# Side-chain changes in a minibinder against ClpS

## The starting design

The starting design was a helical minibinder of 75 residues, directed against the ATP-dependent Clp protease adapter protein ClpS from Alphaproteobacteria. All structures and outcomes described here were computed by prediction, and none was measured in an experiment.

Target sequence: MVNLDEYFPMYFNEKITMSEDENIDVSLATKATPKTKKPKMYKVILLNDDYTPMEFVVHILERYFGTTGSQAYELMMLVHQKGLAVVGVFSHDIAETKVMQVTELAQKHQHPLQCTMEKE

Starting binder sequence: MLEKIIEELKKQKDRRFRKLARDLEFLKKRGGESAAKAQEEFTRRFFRKNKNLSEALKELIREYLREARRARRSQ

Predicted complex (target, then binder):
Amino acid sequence: MVNLDEYFPMYFNEKITMSEDENIDVSLATKATPKTKKPKMYKVILLNDDYTPMEFVVHILERYFGTTGSQAYELMMLVHQKGLAVVGVFSHDIAETKVMQVTELAQKHQHPLQCTMEKE
Amino acid sequence: MLEKIIEELKKQKDRRFRKLARDLEFLKKRGGESAAKAQEEFTRRFFRKNKNLSEALKELIREYLREARRARRSQ
Repeated sequence: MVNLDEYFPMYFNEKITMSEDENIDVSLATKATPKTKKPKMYKVILLNDDYTPMEFVVHILERYFGTTGSQAYELMMLVHQKGLAVVGVFSHDIAETKVMQVTELAQKHQHPLQCTMEKE
Repeated sequence: MLEKIIEELKKQKDRRFRKLARDLEFLKKRGGESAAKAQEEFTRRFFRKNKNLSEALKELIREYLREARRARRSQ
């Protein structure tokens, strides 16, 4: 164990083996490579359709994407005018959660609103 | 005139007509020049895309669009 380290771990985790000795190389202190801690970001995208009311889209944007009423309205208009728009950028698991939440609420209200995600 | 269009659209079974009615009503409640432009544009696009409009609804939409065009010219 490594209590403190848990995470903190700075040492990183192995750090570094470092770690403890003269056998270290600062660049090699990356046994816990940073790339595993750097999340990839994903765009969440709403698509326009001829059936989902604009008011519902505004509601979705306010509820799940952190916009205010005016911001939500303008983003809804962008979706309508351009056919689709990016409505948020999140790490993978959060983006998946947002897509699921929108899809489930739309299905519950019998709207065919589509929501997808793609790597930024 | 837009209110009559909204009422006629709400009576239709086709969900696209009812969606337009709800959207026009939502935009009407918001108000302002931006909303009015959106109402006109969305109504015009709907009119172009749908061949199966009743003659009564077509006439209402044509009059609305003429009135909207006249209002823009006097600005």

The binder's second helix lay along a target loop and the helical surface beyond it. Binder R15, R16 and K19 gathered around target Y51, with R16 and K19 also touching D50. Binder K19 and D23 hydrogen-bonded to the backbone of target T52 and M54, respectively, while R22 rested on target P53. Further along, binder F26 lay against target M54, E55, V58 and Y73, and binder L27 and R30 also met Y73. From the third helix, F42 reached target M54, M77 and H80, and K49 formed a salt bridge with target D50.

Each round altered the baseline, meaning the best design up to that point, and was judged against it. Changes always refer to binder residues.

## Round 1: D23N

In the D23N variant, predicted binding was far weaker than in the baseline. The aspartate had hydrogen-bonded to the backbone of target M54, and with asparagine no reliable pose emerged. The two side chains are nearly the same size, which suggests that the charge mattered: a carboxylate is a stronger partner for a backbone NH than a neutral amide is.

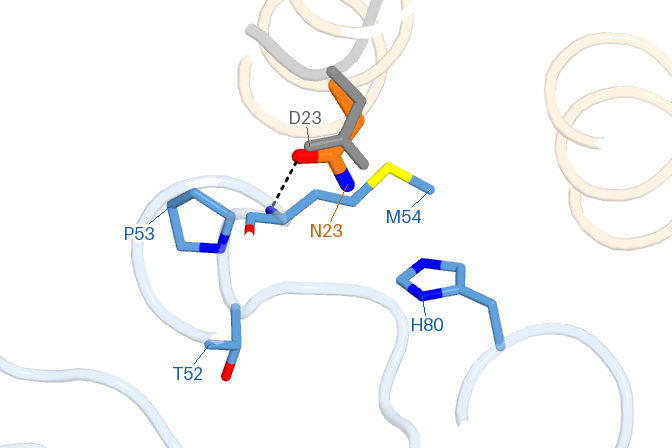
D23N beside target T52, P53, M54 and H80, with the old side chain in gray, the new one in orange and target residues in blue. These views use one predicted model apiece and draw its polar contacts as dashes; the text counts only contacts that most of the models share.

## Round 2: D23Q, F26Y and R30L

Together, D23Q, F26Y and R30L seemed to diminish predicted affinity. The binder adopted a different pose, and all three positions left their partners around target M54 and Y73. Q23 only grazed target Q81 and K82, Y26 lay against target K82 and L84 with a hydrogen bond to the L84 backbone, and L30 met target V86. Losing the aspartate may have contributed, but its effect was not isolated.

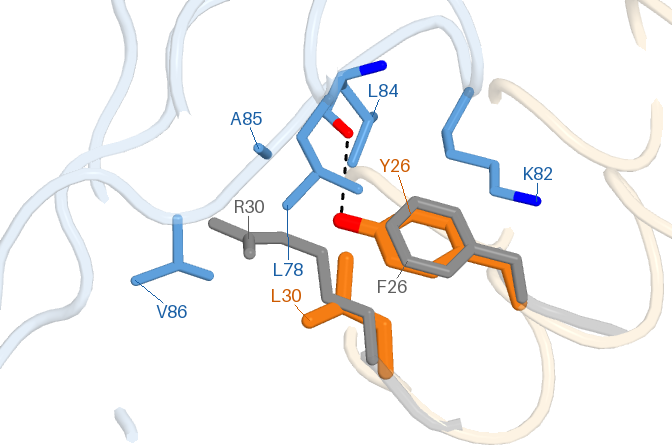
F26Y and R30L near target K82, L84 and V86, with the old binder laid onto the new pose.

## Round 3: R30V

The predicted outcome of R30V was no real change in binding. Valine rested against target Y73 as arginine had, so this contact apparently needed neither a long side chain nor a positive charge. The baseline kept R30.

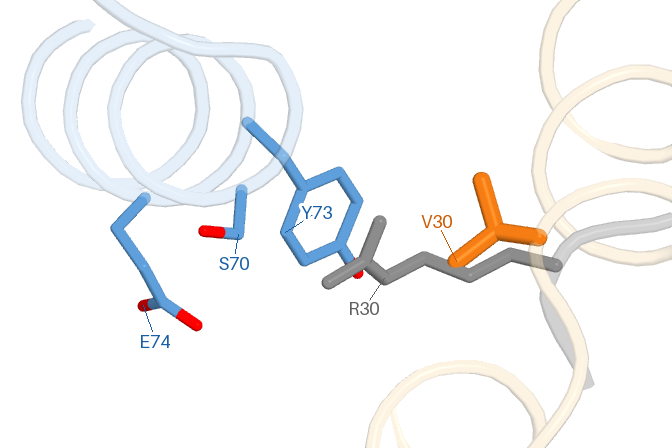
R30V beside target S70, Y73 and E74.

## Round 4: R22S

When R22S was introduced, modelled binding held steady. Serine scarcely reached target P53, on which arginine had rested, and binder F26 lost its contact with target M54. Neither contact seemed essential here, and the change was not adopted.

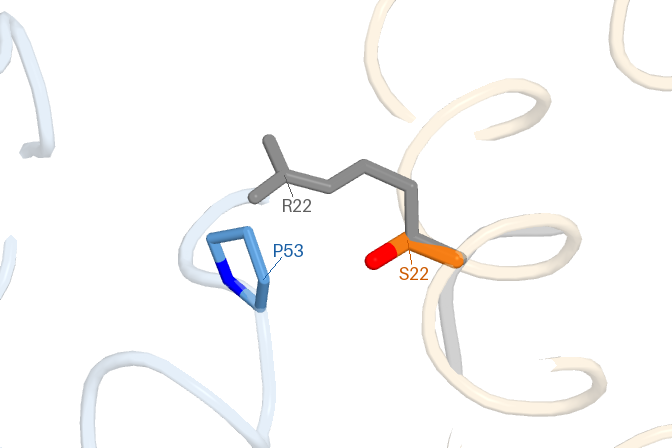
R22S beside target P53.

## Round 5: A35T

The binder carrying A35T underperformed the baseline in predicted binding. Both residues at this third-helix position only brushed target Y73. Elsewhere, binder L27 gained contact with target M54, while binder K19 lost its hydrogen bond to target T52. The bulkier, branched threonine may have shifted how the binder sat.

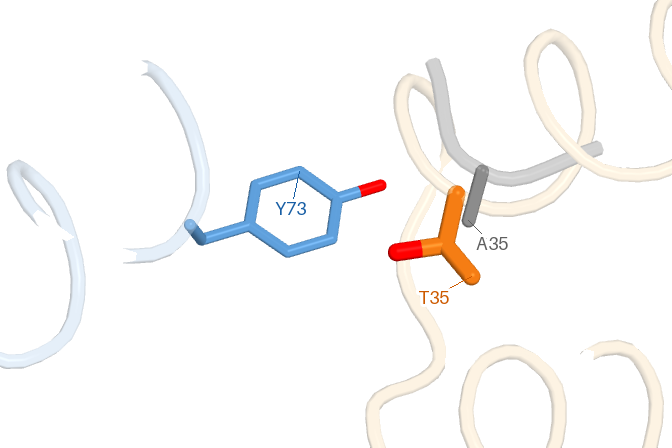
A35T beside target Y73.

## Round 6: K19L

In terms of predicted binding, K19L was a large step backward. Lysine had lain along target D50, Y51 and T52 and bonded to the T52 backbone, whereas the variant had no dependable pose. Leucine offers a greasy surface but no hydrogen-bond donor or positive charge, probably a poor match for this polar, acidic loop.

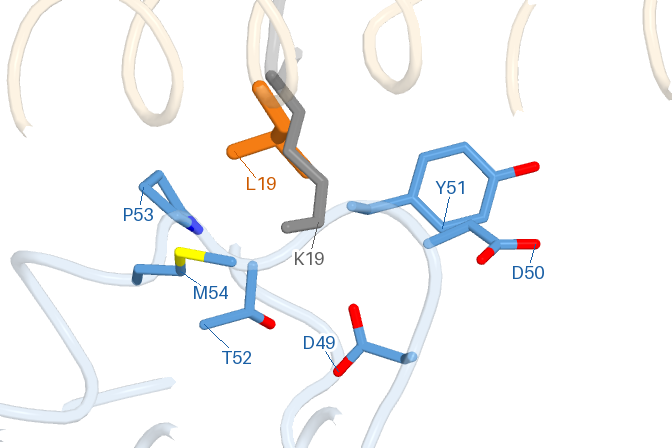
K19L laid onto the earlier design's pose, near target D50, Y51 and T52.

## Round 7: A38G, R45K and R73A

With A38G, R45K and R73A, computed binding was about as strong as in the baseline. Position 38 stayed at the fringe of target M77, position 45 traded a faint contact with target H80 for one with Q81, and binder position 73 had no lasting contact either way. Little at the interface changed, and the set was not kept.

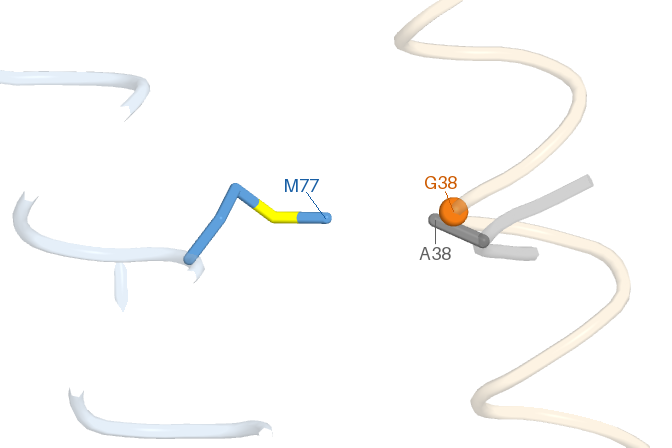
A38G beside target M77.

## Round 8: R16H, R30W and A35W

R16H, R30W and A35W together seemed to diminish predicted affinity sharply. H16 bonded to the backbone of target D50 but no longer touched Y51. W30 lay against target G69 and Y73, and W35 against Y73 and M77. Meanwhile, binder R15, K19 and F42 lost packing against target Y51, T52 and M77, respectively. The large rings may have gained their contacts at the expense of the loop, although R16H could also have been responsible.

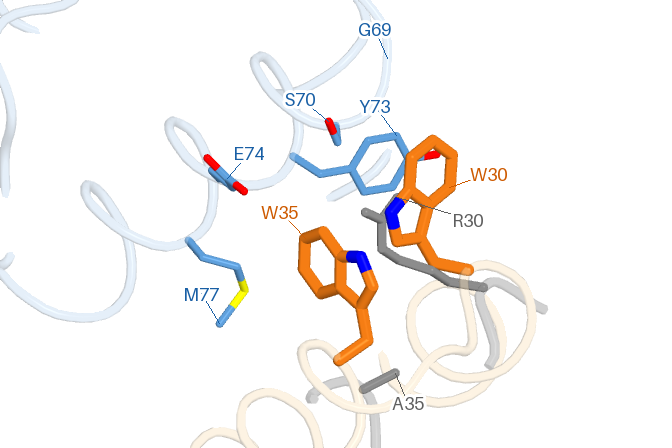
R30W and A35W near target G69, Y73 and M77.

## Round 9: F26E

The predicted outcome of F26E was a severe loss of binding. The phenyl ring had covered target M54, E55, V58 and Y73, and without it no convincing pose was found. Glutamate probably suffered both from placing a charge on a largely nonpolar patch and from approaching the acidic target E55.

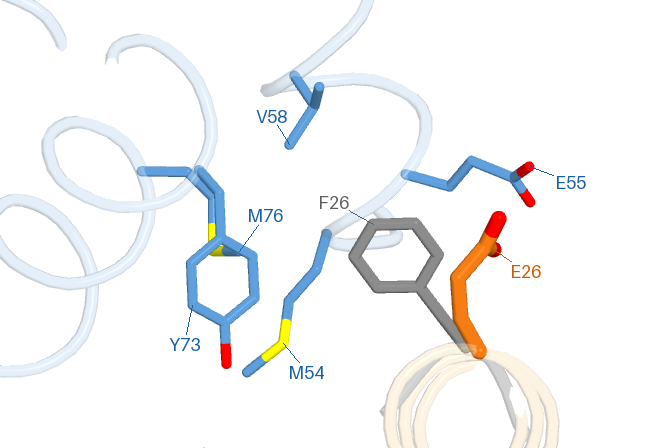
F26E laid onto the earlier design's pose, near target M54, E55, V58 and Y73.

## Round 10: R15M, R16I and F26K

When R15M, R16I and F26K were introduced, modelled binding declined steeply. No reliable pose remained. The arginines around target Y51 had become nonpolar, and the ring beside target V58 had become charged. The result was consistent with a need for a hydrophobic residue at binder position 26, but did not isolate it.

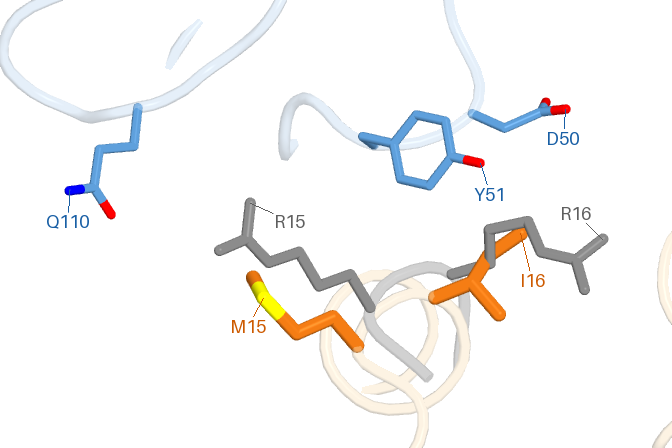
R16I and R15M laid onto the earlier design's pose, near target D50, Y51 and Q110.

## Round 11: F42A

The binder carrying F42A outperformed the baseline in predicted binding and replaced it. Alanine gave up the ring's contacts with target M54, M77 and H80, but binder L27 now reached target M54, and binder A38 settled against M77. The ring may have acted as a spacer, so that removing it let neighbouring residues sit closer.

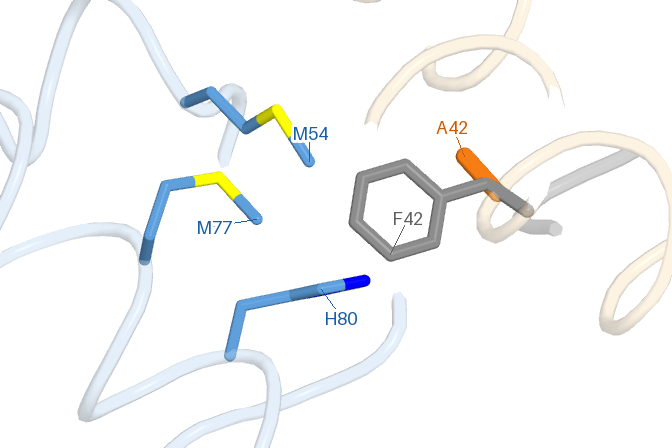
F42A beside target M54, M77 and H80.

## Round 12: R15Q, K19R and F26N

In terms of predicted binding, R15Q with K19R and F26N was a major step backward from the new baseline. There, R15 had touched target Y51 and bonded to the Q110 backbone, K19 had held the target loop, and F26 had covered the patch around target V58. The variant had no credible pose. Since polar asparagine replaced the ring at the same time, this did not show whether arginine could stand in for K19.

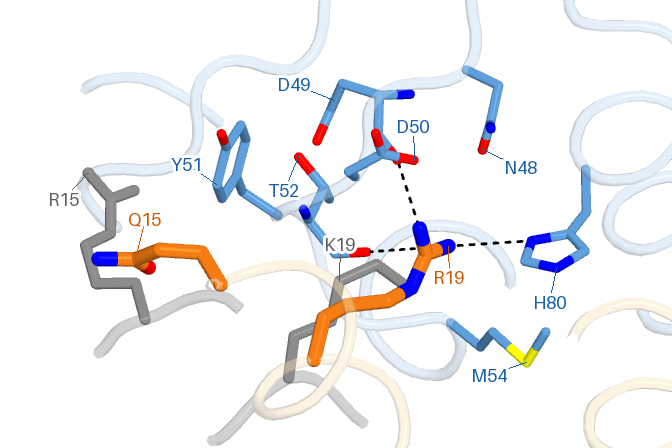
K19R and R15Q near target D50, Y51 and T52.

## Round 13: R15Y, L27F and A35G

In the variant with R15Y, L27F and A35G, predicted binding was far weaker than in the baseline. No pose could be assigned with confidence. Tyrosine replaced the arginine bonded to target Q110, phenylalanine added bulk where leucine had fitted against target M54 and Y73, and glycine removed a methyl group near Y73. Crowding by either ring was plausible but untested on its own.

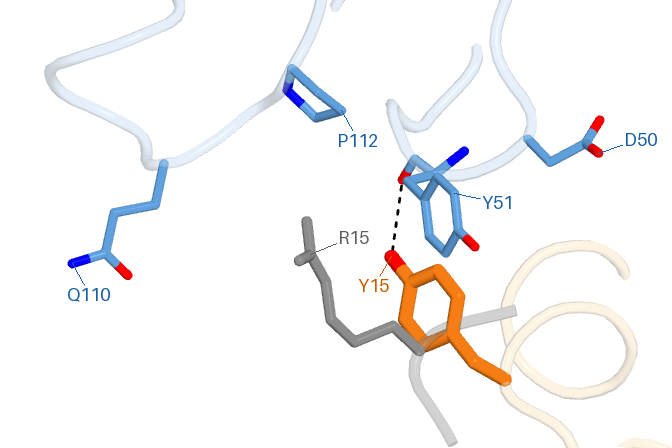
R15Y near target D50, Y51, Q110 and P112.

## Round 14: K19N

K19N seemed to diminish predicted affinity. Asparagine still touched target Y51, but it bonded to the backbone of D50 instead of T52. Taken with K19L, this suggested that a polar group helped preserve a pose, while lysine's reach and charge suited the loop best.

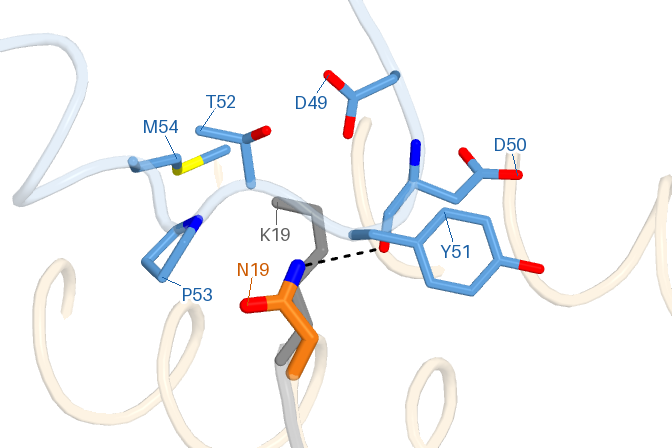
K19N beside target D50, Y51 and T52.

## Round 15: A35G, A38G and R45K

The predicted outcome of A35G, A38G and R45K was a gain in binding, and all three entered the baseline. G35 still brushed target Y73, G38 touched target M77 more lightly than alanine had, and K45 preserved arginine's packing and backbone hydrogen bond with target H80. The backbone of binder S34 gained a hydrogen bond to target Y73, and binder E41 met target Q81, although binder F26 lost contact with Y73.

The glycines may have let the third helix approach more closely. A38G and R45K had brought no gain in round 7, but F42 was still present then and A35G was absent, so no single change could be credited.

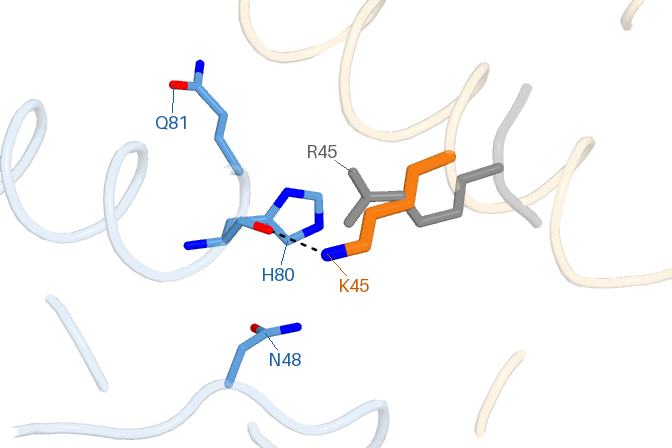
R45K beside target N48, H80 and Q81.

## Round 16: K29R, E41M and S74A

When K29R, E41M and S74A were introduced, modelled binding declined sharply. No reliable pose was obtained. Binder K29 and S74 had made no persistent contact, whereas E41 had hydrogen-bonded to target H80 and rested on Q81, making its replacement the likeliest cause.

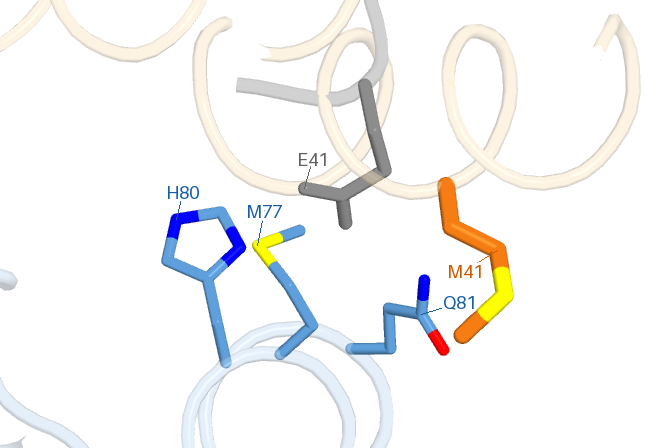
E41M laid onto the earlier design's pose, near target M77, H80 and Q81.

## Round 17: E41M

The binder carrying E41M alone greatly underperformed the baseline in predicted binding. It too lacked a dependable pose, so this change was sufficient to account for the preceding result. Methionine has a similar reach to glutamate but lacks the carboxylate, pointing to the polar interaction with target H80 as the important feature.

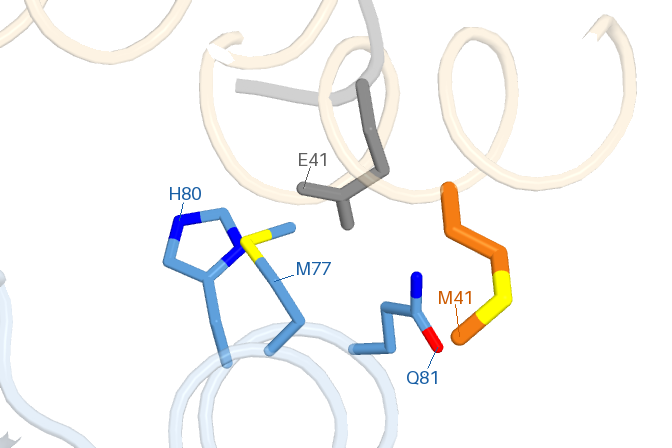
E41M as a single change, laid onto the earlier design's pose beside target M77, H80 and Q81.

## The resulting design and what ClpS favors

The best design was that of round 15, carrying A35G, A38G, F42A and R45K, all in the third helix. Its interface was modelled with confidence, and its predicted binding was far better than that of the starting design.

Final binder sequence: MLEKIIEELKKQKDRRFRKLARDLEFLKKRGGESGAKGQEEATRKFFRKNKNLSEALKELIREYLREARRARRSQ

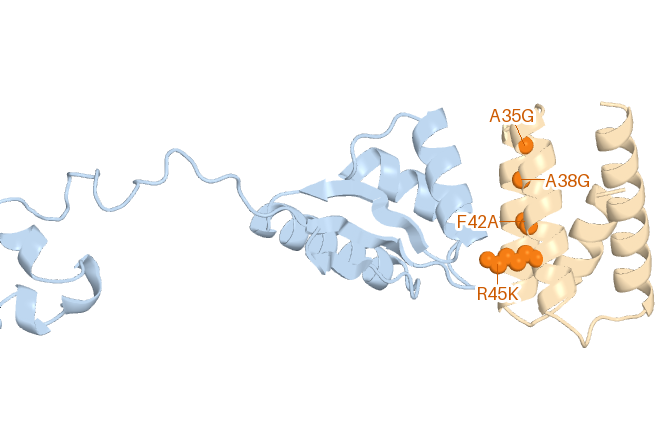
The final complex, with the target in pale blue, the binder in pale orange and side chains that differ from the start as orange spheres.

The predictions favored a long, positive donor, K19, at the target's D50 to T52 loop, and a carboxylate, D23, at the backbone of target M54. They also favored the hydrophobic ring of F26 against target M54 and V58, and the carboxylate of E41 beside target H80. Binder R15, R16, L27, K45 and K49 supplied further contacts, though their individual importance was not established. Binder positions 22 and 30 tolerated smaller residues.

On the third helix, facing target Y73 and M77, the predictions preferred small side chains: alanine at 42 and, as part of a combined change, glycine at 35 and 38. They argued against added bulk on that face, a charge in place of F26, and neutral substitutes for K19, D23 or E41.